Client: The target is the DOMON domain-containing protein Y73F4A.2 from Caenorhabditis elegans. The site lies mostly on its strands, with some loop and helix residues.

Target sequence: KTCKYDSSDFEVYWRFANNSINMQFMNTDIKNNEWTGVGFGDDKNNFVGVFFMVSNNQVTVRTGSTTQHGPPTFTQSGTNTASVSTQALNYFPEDKTMSAVVQIPIQFNGRSLQSCQKWRFVKSGKIENGQLTRNDKSPKEKKVCPMECN

Starting 82-residue minibinder: NSWLKERHQDVIDALKDSKKPAEVRLAALAKRAKAEVTDDNAAQIKKQVEEFKASVTDPRAIKLATKLIAAHEFFLTVLLNQ

Consultant: The structures and outcomes here all come from comparing computer predictions, not from measurements. Each step is judged against the parent, the best design so far.

Client: Binder K67, on helix 4, lies against target E11 and forms a salt bridge with it. What does K67N do?

Consultant: Predicted binding is sharply reduced, and the binder has no reliable placement. Shorter, neutral asparagine probably cannot replace the charge pairing.

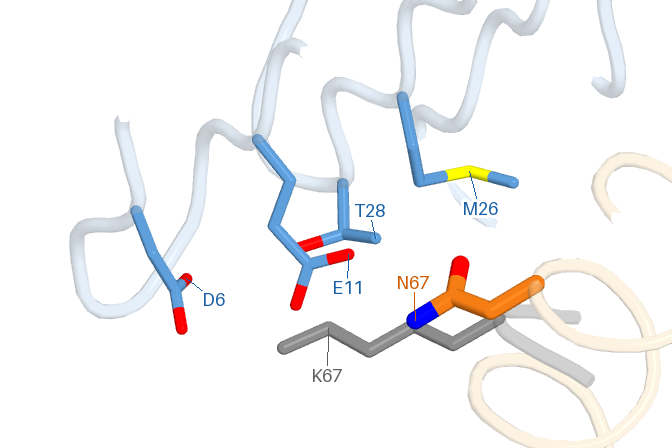
K67N near target D6, E11, M26 and T28, with the old side chain gray, the new one orange and target residues blue. Only one of the repeated predictions is pictured each time, with dashes for its possible hydrogen bonds; the description keeps to bonds found in a majority of the models.

Client: Binder A70, also on helix 4, only grazes target Q24, M26 and S99. What about A70S?

Consultant: Computed binding goes down. Serine hydrogen-bonds to target S99, but that may not repay the cost of taking its hydroxyl out of water.

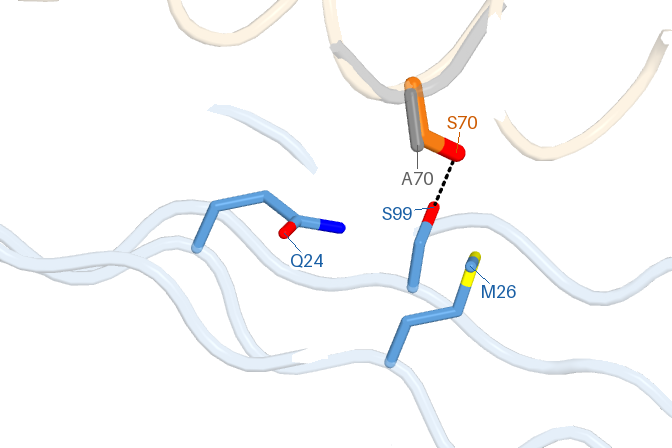
A70S with target Q24, M26 and S99.

Client: And K67Y, at the lysine paired with target E11?

Consultant: The modelled interface deteriorates badly, leaving the pose uncertain. Both a small and a large neutral replacement fail, suggesting that the positive charge matters.

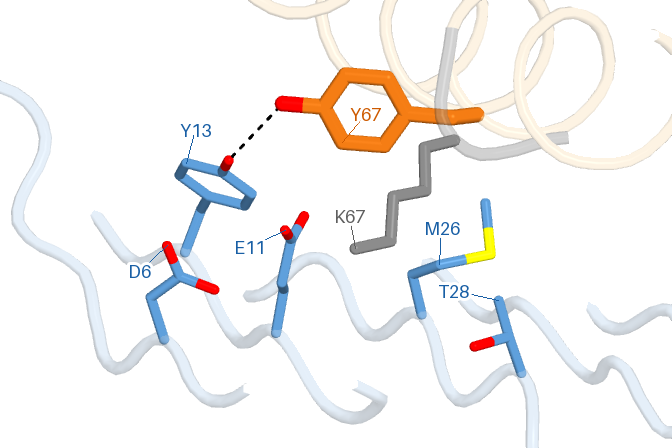
K67Y with target D6, E11, Y13, M26 and T28.

Client: Binder A14, on helix 1, makes no consistent target contact. How does A14K fare?

Consultant: Predicted binding is essentially unchanged. The lysine finds no lasting partner either, and the parent stays.

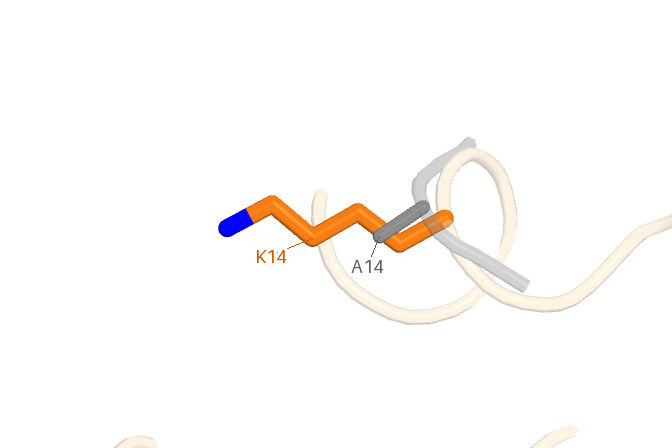
A14K, with no target residue close enough to draw.

Client: W3I replaces a helix 1 tryptophan that rests on target T2 and Y13. What follows?

Consultant: Computed binding holds about level, so W3 stays. Isoleucine just brushes target T2 and R15 while contacts shift elsewhere, so the large ring seems dispensable.

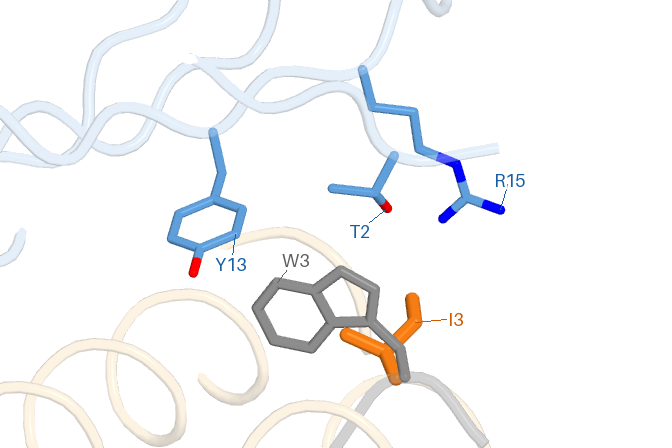
W3I with target T2, Y13 and R15.

Client: Binder L79, on helix 4, leans on target R15. What does L79E do?

Consultant: It is predicted to impair binding. Glutamate forms a salt bridge with R15, but the bridge from binder K53 to target D95 disappears, as does packing against target E11 and N22. Those losses may outweigh the new pair.

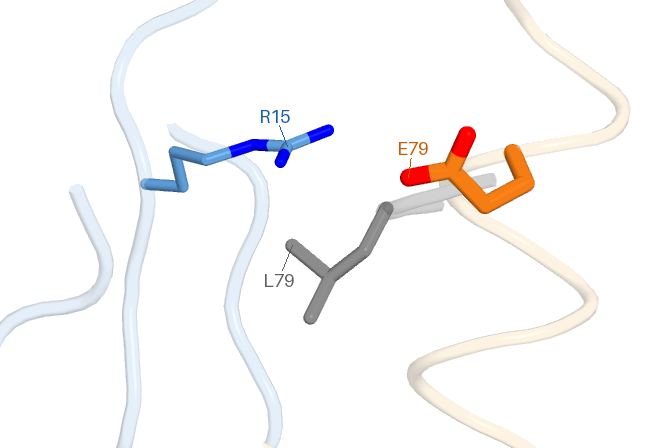
L79E with target R15, the old binder overlaid on the new pose.

Client: Nearby, binder T77 sits against target Q87. What about T77I?

Consultant: The modelled interface improves greatly, and this becomes the parent. Isoleucine keeps Q87 and reaches target V101, while binder E73 gains a hydrogen bond to target N90. Either the nonpolar contact or a resettled helix could contribute.

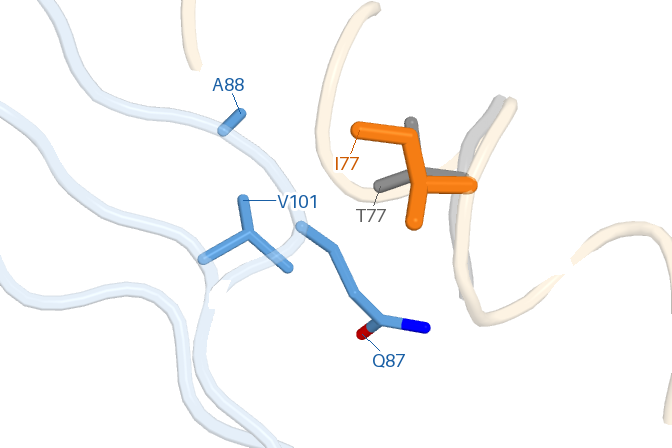
T77I with target Q87, A88 and V101.

Client: Binder R7, on helix 1, lies against target Y13 and hydrogen-bonds to it, close to the like-charged target K4. What happens with R7D?

Consultant: Computed binding goes down steeply, and no dependable pose emerges. Arginine's hold on Y13 probably counts for more than any repulsion from K4.

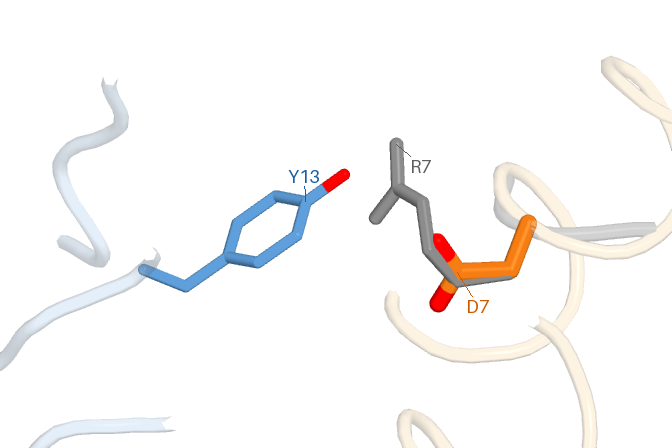
R7D with target Y13.

Client: How about A70L, at the alanine that skims target Q24, M26 and S99?

Consultant: Predicted binding is improved, and the mutation joins T77I in the parent. Leucine nestles against target M26, F92 and S99, and its backbone hydrogen-bonds to Q24. It appears to fill a partly hydrophobic space that alanine leaves open.

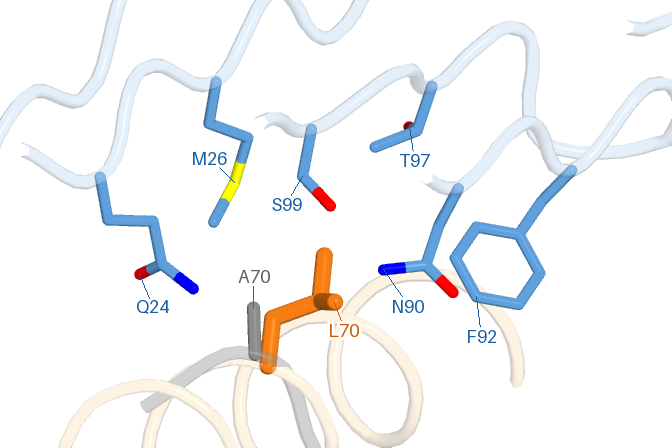
A70L with target Q24, M26, N90, F92, T97 and S99.

Client: L70Y then replaces that leucine among target M26, F92 and S99. With what result?

Consultant: The modelled interface deteriorates severely, so leucine stays. Tyrosine touches the same residues, but binder K63 loses its hydrogen bonds to the target backbone at T28 and D95, and binder T66 leaves F92. The ring may be too bulky, displacing the helix.

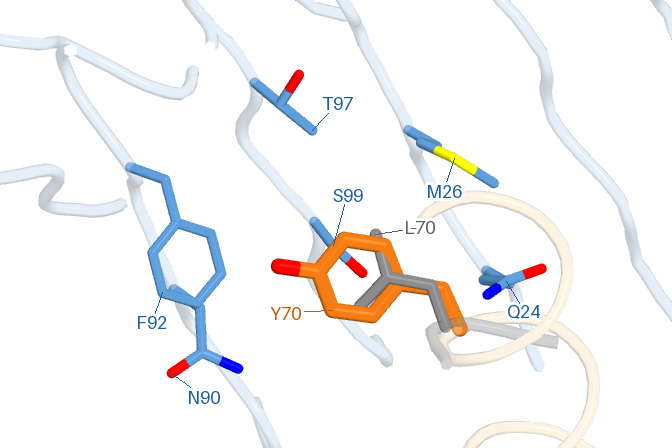
L70Y with target Q24, M26, N90, F92, T97 and S99.

Client: In the current parent, binder I77 rests on target Q87. What does I77S do?

Consultant: Predicted binding is about unchanged, and isoleucine is kept. Serine only grazes target V101, while binder F74 regains target N22. The contacts do not explain why T77I matters so much and this step so little; perhaps L70 makes the position less important.

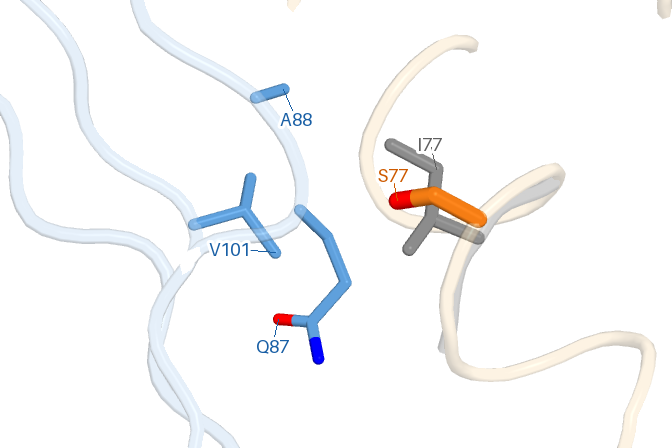
I77S with target Q87, A88 and V101.

Client: Binder K53, on helix 3, forms a salt bridge with target D95. And K53I?

Consultant: Computed binding hardly moves, and the parent keeps K53. Isoleucine has no persistent target contact, so that bridge apparently contributes little here.

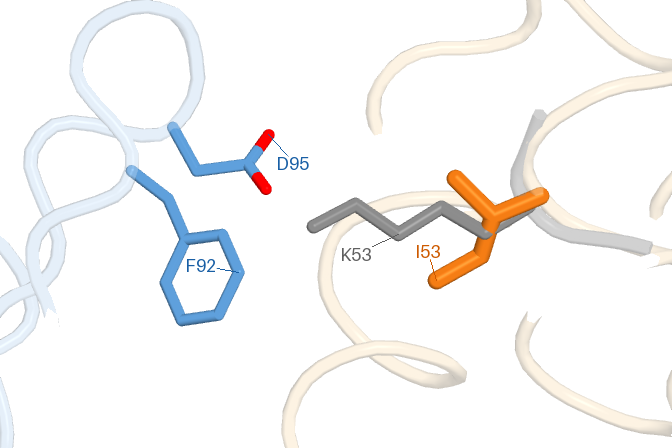
K53I with target F92 and D95.

Client: Binder I62, on helix 4, lightly touches target D95. What comes of I62K?

Consultant: Computed binding goes up slightly, and the mutation is carried forward. Lysine lies against target E94, and binder K63 gains packing against target T28. A positive charge plausibly suits this acidic patch, though K62 forms no salt bridge.

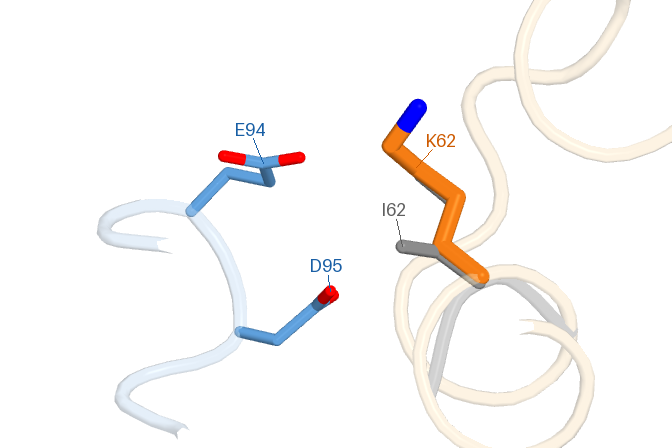
I62K with target E94 and D95.

Client: Binder E73, on helix 4, hydrogen-bonds to target N90. What about E73Y?

Consultant: This step is predicted to impair binding. Tyrosine settles against target A88 and gives up the N90 bond, a loss that new contacts elsewhere seemingly do not offset.

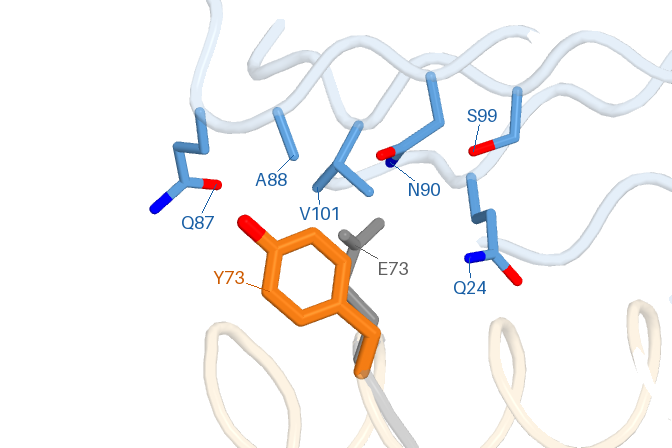
E73Y with target Q24, Q87, A88, N90, S99 and V101.

Client: Which design is best overall?

Consultant: The one carrying I62K, A70L and T77I. Its predicted binding is greatly improved over the start, and its interface is modelled with confidence.

Final sequence: NSWLKERHQDVIDALKDSKKPAEVRLAALAKRAKAEVTDDNAAQIKKQVEEFKASVTDPRAKKLATKLILAHEFFLIVLLNQ

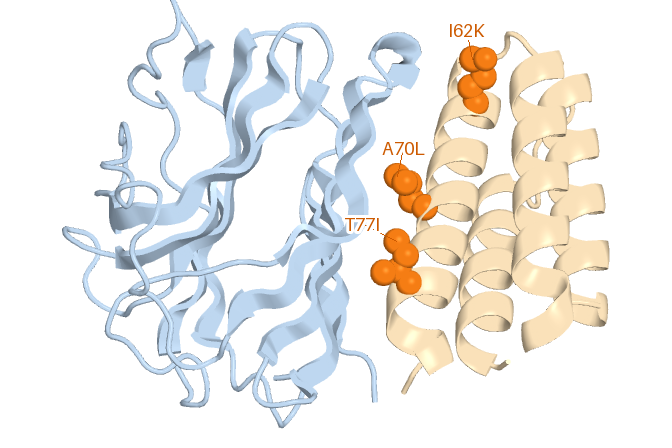
The final complex, with the target pale blue, the binder pale orange and side chains that differ from the start as orange spheres.

Client: What does this target want from a binder?

Consultant: The predictions favor helix 4 lying across the strands, with positive K67 paired to target E11 and a medium-sized hydrophobic residue, L70, against target M26 and F92. They also favor E73 hydrogen-bonding to target N90 and, from helix 1, R7 reaching target Y13. Isoleucine is preferred to threonine at binder position 77, although serine is tolerated with L70 present, and lysine at 62 adds a little. Binder K63, T66, F74 and V78 also make contacts, but no step tests them.

On the binder, the predictions argue against neutral replacements at 67, aspartate at 7, serine or tyrosine at 70, tyrosine at 73 and glutamate at 79. A new hydrogen bond or salt bridge alone does not ensure better predicted binding.